# Redesigning a minibinder against a JAB domain-containing protein

A tryptophan near the C-terminus marks this site on the JAB domain-containing protein of Aquirufa aurantiipilula. It lies in a target strand that pairs with the first strand of a 79-residue minibinder. All structures and binding effects here are computed, so experiments could tell a different story.

Target sequence: MKHSEFVAEIQLKYIPTNIKRRDLGSIRKSDEAYNFLYPLYDQDTIGLTEIFIVVFLNRASRVIGYNIHSIGGITGTVVDIKLILATALKCACSSILISHNHPSGNLEPSKNDKLQTNQLIKALEVFNLDLLDHIIVAPERGDYYSFTDDWLCKSISNS

Starting binder: SKTYTFEMTNKKGESITVTVEEEKREGTTYSEKLGKTYTAKVYDNDDGDEDTVIIKNTLTDKDGNFIASQNLEVPRAKN

Predicted starting complex, target first:
């Protein structure tokens, strides 16, 4: 079959999962994000290969859906910001949450992790989309790094 | 005037605050000491709770790079 022989119609497809919307609350903090993300990783491969997960959320910070990008090789996962933006715009989300795993269990963000995160947030800003957090996940349950967790936000007053 | 004040503090004890007037829906503070910008945006709570608002808190460095973000649900300011 020759893929270039015909013009294609491009569509976004929602594929139902076993996750019921009523069983989810809003995702507003790193621990809530992690609790949603960790089960999405295949426990048989979380210690072997990197994947990249994007979660799309509505204005109430409730999950619309998610993508799993790049079932990657041994040395890392390629992140395509254009694909992330295309999906975000098609599903009409207001914010996204991103995650990837470190099979070694080392939670320190790499230089490339930081660079890709910064490039993504700049691209999202053009379209008034928010990045809620970037969660790095290790194979052991409970082991994660949140880019946001180095800072604690508190309400001081509302008058 | 209805206002909100928020503070972000890191593990070293450094902090930065922002005040948001509800009429303006957004506030921004730059800290020269820290080289960071703190922006807070006020959104109505889409879950139907008219007594609360969602605050998107975002911290960036002087080049606009992402440092942190946290959403808070807080009571709507009165009087």
């Amino acid at each position: 079959m020759k893929h270039s022989e015909f013009v294609a119609e491009i569509q976004l497809k929602y594929i139902p999962t076993n996750i019921k919307r009523r069983d989810l609350g809003s995702i507003r903090k790193s621990d809530e994000a992690y609790n949603f993300l960790y089960p999405l990783y295949d426990q048989d491969t979380i210690g072997l290969t990197e994947i990249f997960i994007v979660v799309f959320l509505n204005r109430a910070s409730r999950v619309i859906g998610y993508n799993i990008h790049s079932i990657g090789g041994i040395t890392g996962t390629v992140v395509d910001i254009k694909l992330i933006l295309a999906t975000a715009l098609k599903c009409a989300c207001s914010s996204i949450l991103i995650s990837h795993n470190h099979p070694s269990g080392n939670l320190e963000p790499s230089k490339n992790d930081k660079l890709q995160t910064n490039q993504l947030i700049k691209a999202l800003e053009v379209f008034n989309l928010d990045l809620l957090d970037h969660i790095i996940v290790a194979p052991e349950r409970g082991d994660y790094y949140s880019f946001t967790d180095d800072w604690l936000c508190k309400s001081i007053s509302n008058s | 005037s209805k206002t909100y004040t928020f503070e972000m503090t890191n593990k070293k004890g450094e902090s930065i605050t922002v005040t948001v007037e509800e009429e303006k829906r957004e506030g921004t503070t730059y800290s020269e000491k820290l080289g960071k910008t703190y922006t807070a945006k006020v959104y109505d709570n889409d879950d139907g709770d008219e007594d609360t608002v969602i605050i998107k808190n975002t911290l960036t460095d002087k080049d606009g790079n992402f440092i942190a973000s946290q959403n808070l649900e807080v009571p709507r300011a009165k009087n």

Each mutant is made from, and compared with, the best binder so far, called the working design.

## 1. T9I and N57W

The mutant with T9I and N57W is predicted to be the weaker binder. Binder T9 pairs its backbone with target L152, and N57 rests against target C153. The mutant cannot be placed reliably. Tryptophan may crowd the interface, but the two effects cannot be separated.

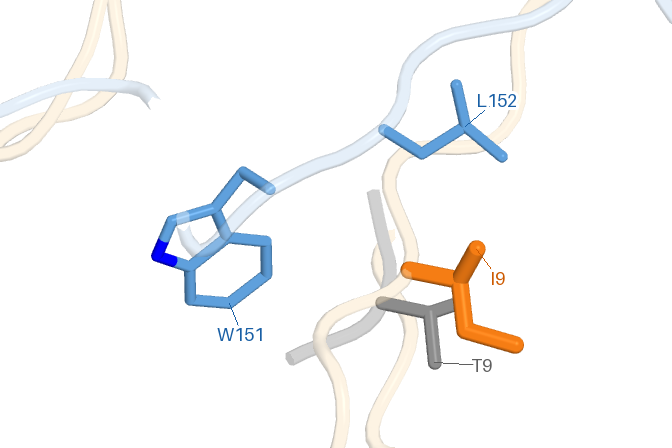
T9I near target W151 and L152, with the old side chain gray, the new one orange and target residues blue. The close-ups each come from a single predicted structure, whose polar contacts are dashed; a bond that most other predictions lack is treated as absent in the text.

## 2. F6H

For predicted binding, F6H is inconsequential. Histidine leans on target S155 as phenylalanine does, suggesting that this first-strand position accepts a more polar ring. The starting design stays.

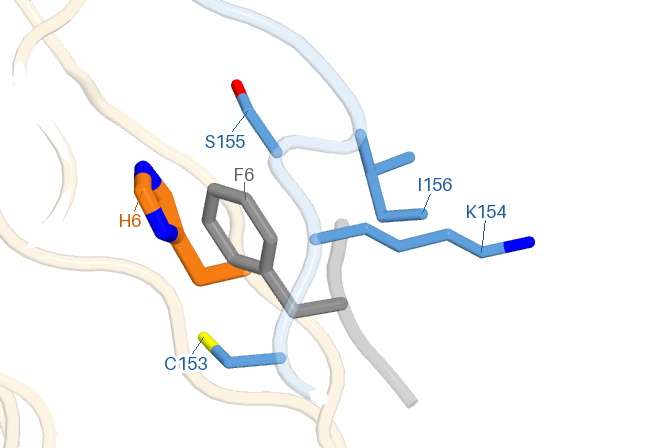
F6H beside target C153, K154, S155 and I156.

## 3. K2F

The K2F mutant keeps the predicted binding strength of the working design. Lysine only grazes target S159, whereas phenylalanine lies against it. Contact at the very tip of the target chain apparently adds little, and K2 stays.

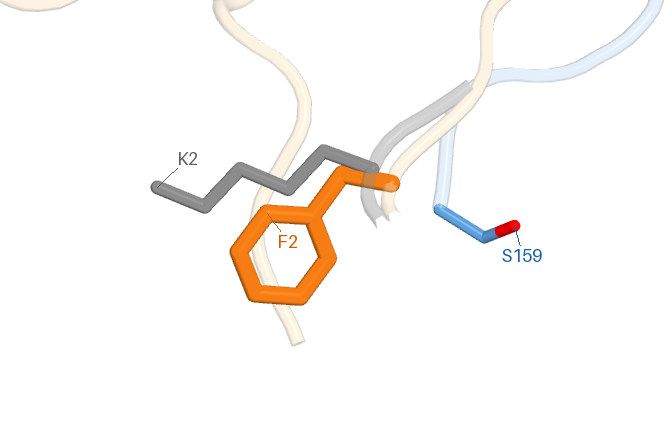
K2F near target S159, with the old binder laid onto the new pose.

## 4. L72I and K78N

Together, L72I and K78N likely tie on predicted binding. Isoleucine preserves leucine's contacts with target C153 and K154, and either residue at binder position 78 merely brushes target S159. Neither substitution is kept.

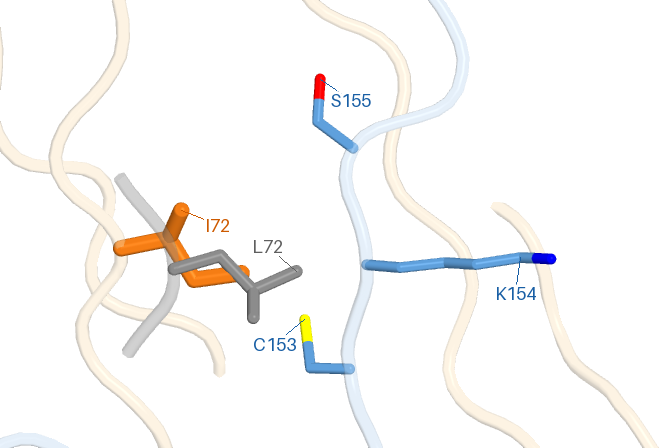
L72I beside target C153, K154 and S155.

## 5. T3D and N10F

Following T3D and N10F, predicted affinity decreases sharply. These positions flank the paired stretch: binder T3 shares backbone hydrogen bonds with target S159, and N10 touches the target's tryptophan, W151. No dependable complex emerges. Aspartate's poor strand propensity or phenylalanine's bulk could be responsible.

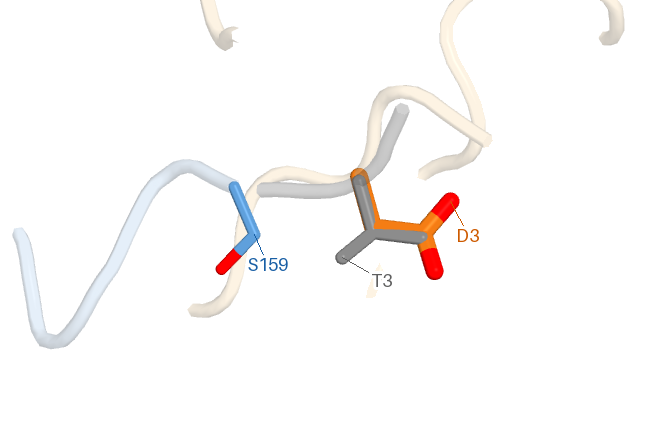
T3D near target S159, with the mutant laid onto the earlier design's pose.

## 6. A68S

Introducing A68S impairs predicted binding. In the binder's sixth strand, alanine's methyl group nestles against target T148 and W151. The serine mutant's placement is uncertain, perhaps because a hydroxyl is costly to bury there.

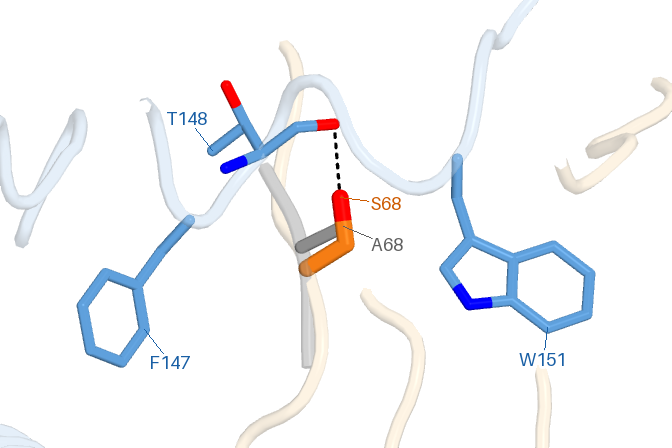
A68S beside target F147, T148 and W151.

## 7. L59Q

The L59Q mutant is predicted to be a much weaker binder. Leucine, in the fifth strand, lies against target W151, while the glutamine mutant has no trustworthy docked position. A polar amide is probably a poor replacement for hydrocarbon beside that ring.

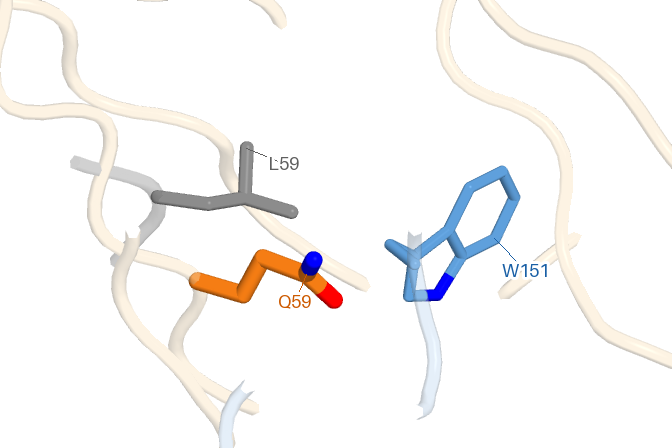
L59Q next to target W151.

## 8. S69A and Q70K

For predicted binding, S69A with Q70K is beneficial. Binder S69 offers a backbone hydrogen bond to target T148, while alanine makes a nonpolar contact with target L132. Q70 hydrogen-bonds to the backbone of target C153. Lysine still touches C153 but bonds instead to T148 and the backbone of target W151, plausibly because its long arm carries an amine to their oxygens. Either substitution could supply the gain, and both enter the working design.

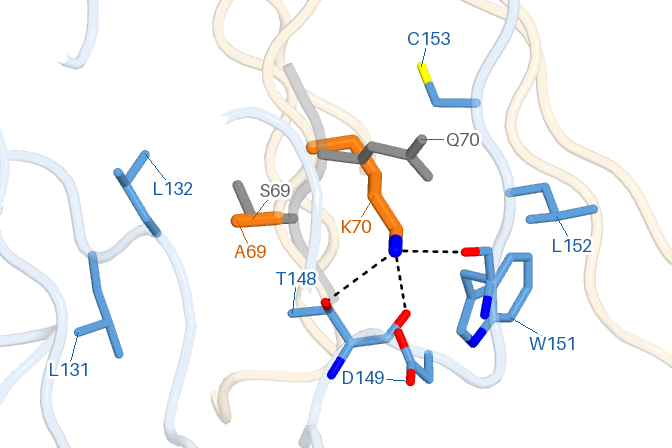
Q70K and S69A among target L132, T148, W151 and C153.

## 9. E26I and K36V

The mutant carrying E26I and K36V holds its predicted binding strength. Binder position 26 has no lasting target contact either way. Valine gives up K36's contact with target W151, which therefore looks dispensable. The pair is not adopted.

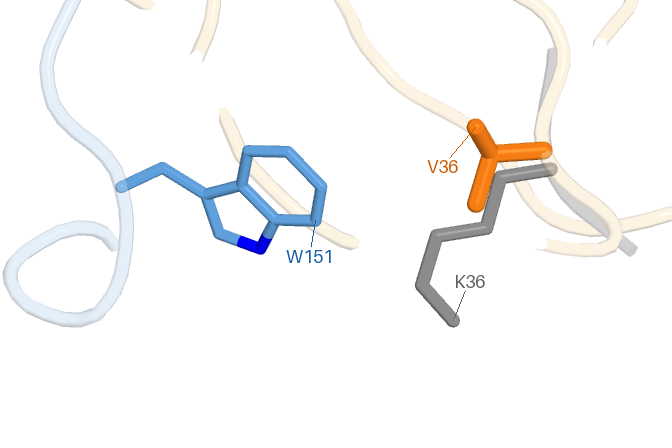
K36V near target W151.

## 10. E14V and L59M

Against the working design, E14V with L59M likely loses on predicted binding. Binder position 14 skims target W151 before and after, and methionine retains leucine's contact with it. However, binder K70 loses its bond to the backbone of target T148, and F66 leaves target T117. Leucine's branched shape may matter, though E14V could also contribute.

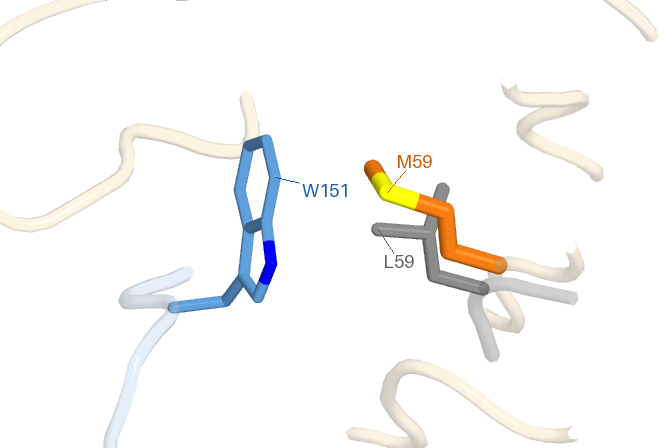
L59M next to target W151.

## 11. K70E

With K70E, predicted affinity falls steeply. Glutamate keeps the contact with target C153 but loses lysine's hydrogen bonds to target T148 and W151. A carboxylate cannot donate to backbone carbonyls, and nearby target D149 may repel it, so this spot seems to want a donor.

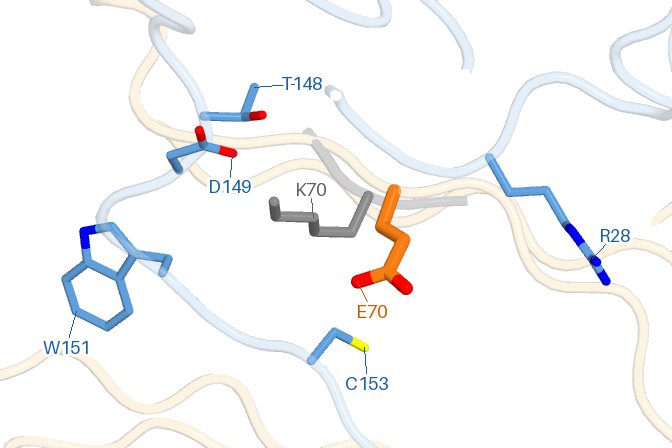
K70E among target T148, D149, W151 and C153.

## 12. A68Y

Introducing A68Y severely impairs predicted binding. Alanine fits against target T148 and W151, but tyrosine leaves the complex poorly defined. Taken with A68S, this suggests a space that needs something both small and nonpolar.

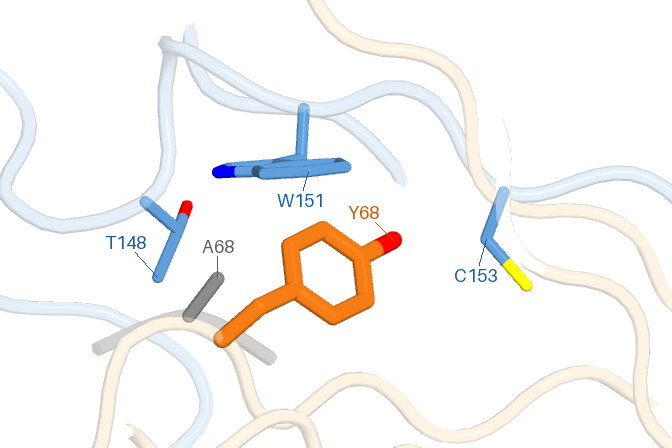
A68Y beside target T148, W151 and C153.

## 13. T9I and E26I

The mutant with T9I and E26I is predicted to be the stronger binder. Isoleucine at binder position 9 keeps the backbone pairing with target L152, and position 26 remains off the interface. Binder N10 gains contact with target D150 as K11 loses its salt bridge to it. These contacts do not readily explain the gain; isoleucine may stabilize the binder's strands.

Both substitutions are carried forward, although neither is tested alone. The tolerance of T9I here casts suspicion on N57W in the first mutant.

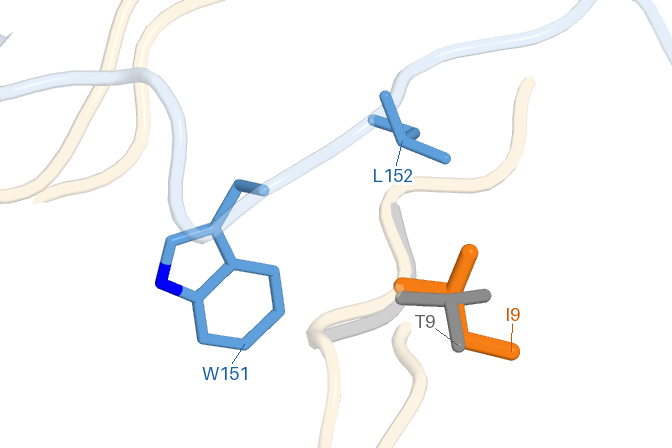
T9I beside target W151 and L152.

## 14. T58Y

For predicted binding, T58Y is harmful. Threonine, in the fifth strand, scarcely reaches target I121 and D130. Tyrosine touches and hydrogen-bonds to D130, but binder K41 loses its bond to target N128, and F66 parts from target F147. The new contact may cost more than it earns.

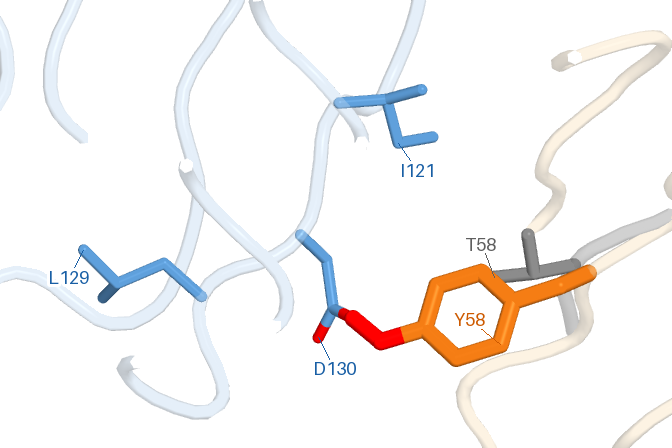
T58Y near target I121, L129 and D130.

## 15. K56F

The K56F mutant gains greatly in predicted binding strength. Lysine, also in the fifth strand, hydrogen-bonds to target S94 and forms a salt bridge with target D130. Phenylalanine instead spreads across target S95, D130, L131 and L132, while binder K41 and Y43 pick up contacts with D130. Covering nonpolar surface while neighbors satisfy the aspartate is probably the better arrangement. K56F joins the working design.

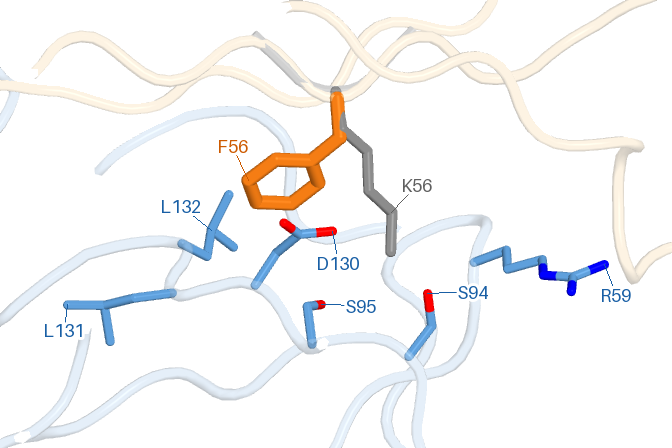
K56F among target S94, S95, D130, L131 and L132.

## 16. D44Q and D46R

The loop substitutions D44Q and D46R likely tie on predicted binding. Binder position 44 remains marginal. Arginine replaces D46's salt bridge to target R59 with a like-charge encounter, yet binder D47 finds target N58 and the R59 backbone, perhaps compensating. Neither is retained.

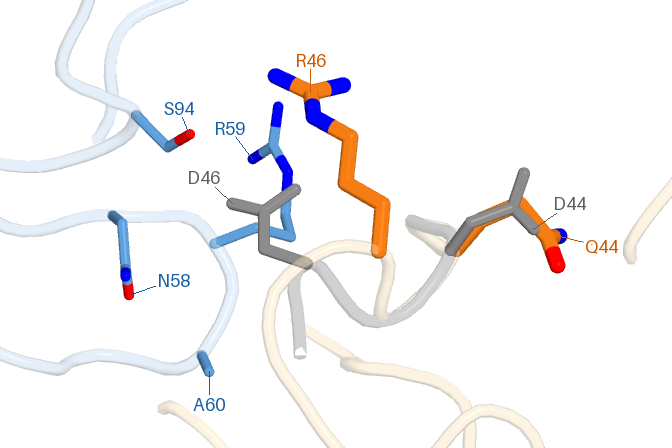
D46R and D44Q near target N58, R59 and A60.

## 17. K11R and I67F

After K11R and I67F, predicted affinity decreases. Binder K11 pairs its backbone with target D150, which arginine hardly contacts. I67 sits against target W151, whereas the larger phenylalanine only brushes it and target F147 and T148. Either loosened contact could explain the loss.

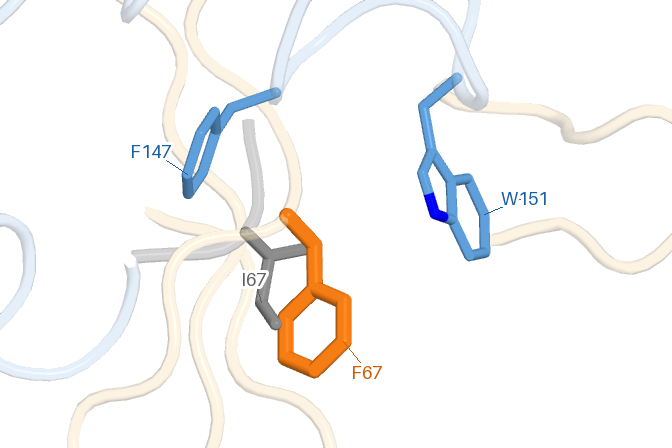
I67F near target F147 and W151.

## 18. I54V

Introducing I54V has no appreciable effect on predicted binding. Isoleucine touches target R59 and A60, while the shorter valine only just reaches target R28 and R59. This fifth-strand contact seems to matter little, and I54 stays.

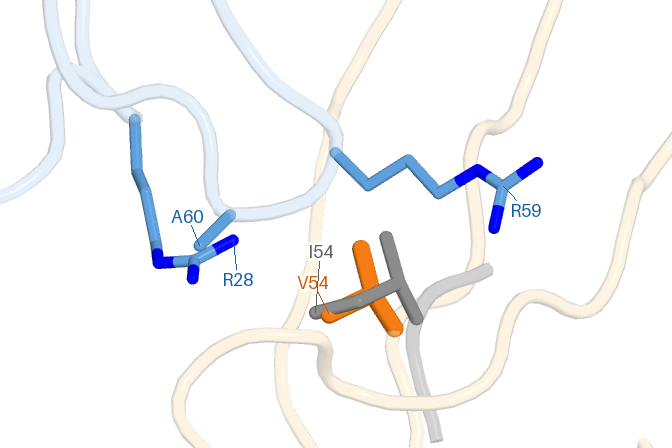
I54V near target R28, R59 and A60.

## The final design

The best design is mutant 15, carrying T9I, E26I, K56F, S69A and Q70K. Its interface is modelled with confidence, and it is predicted to bind far better than the starting binder.

Final binder: SKTYTFEMINKKGESITVTVEEEKRIGTTYSEKLGKTYTAKVYDNDDGDEDTVIIFNTLTDKDGNFIAAKNLEVPRAKN

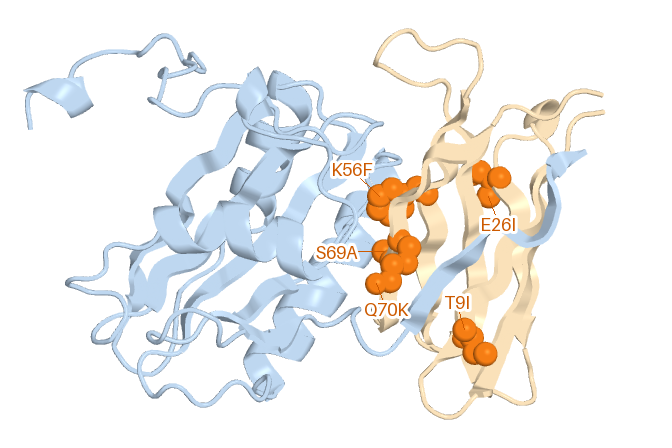
The final complex, with the target pale blue, the binder pale orange and side chains that differ from the start as orange spheres.

## What this target wants

The predictions favor a binder whose first strand and following loop, from T3 to K11, pair with the target backbone from S159 back to D150. Around target W151, they favor aliphatic side chains of the right size: binder L59, I67 and a small A68, alongside M8.

They also favor phenylalanine at binder position 56 over target L131 and L132, with K41 and Y43 attending to target D130. Binder F66 covers target T117, I121 and F147, though it is never varied. Position 70 appears to need a hydrogen-bond donor, best supplied here by lysine in combination with A69.

The clearest things to avoid are glutamine at binder position 59, serine or tyrosine at 68, glutamate at 70 and tyrosine at 58. Large rings at 10, 57 and 67 are suspect, but appear only in double mutants. The substitutions tried at 2, 6 and 54 leave predicted binding about the same.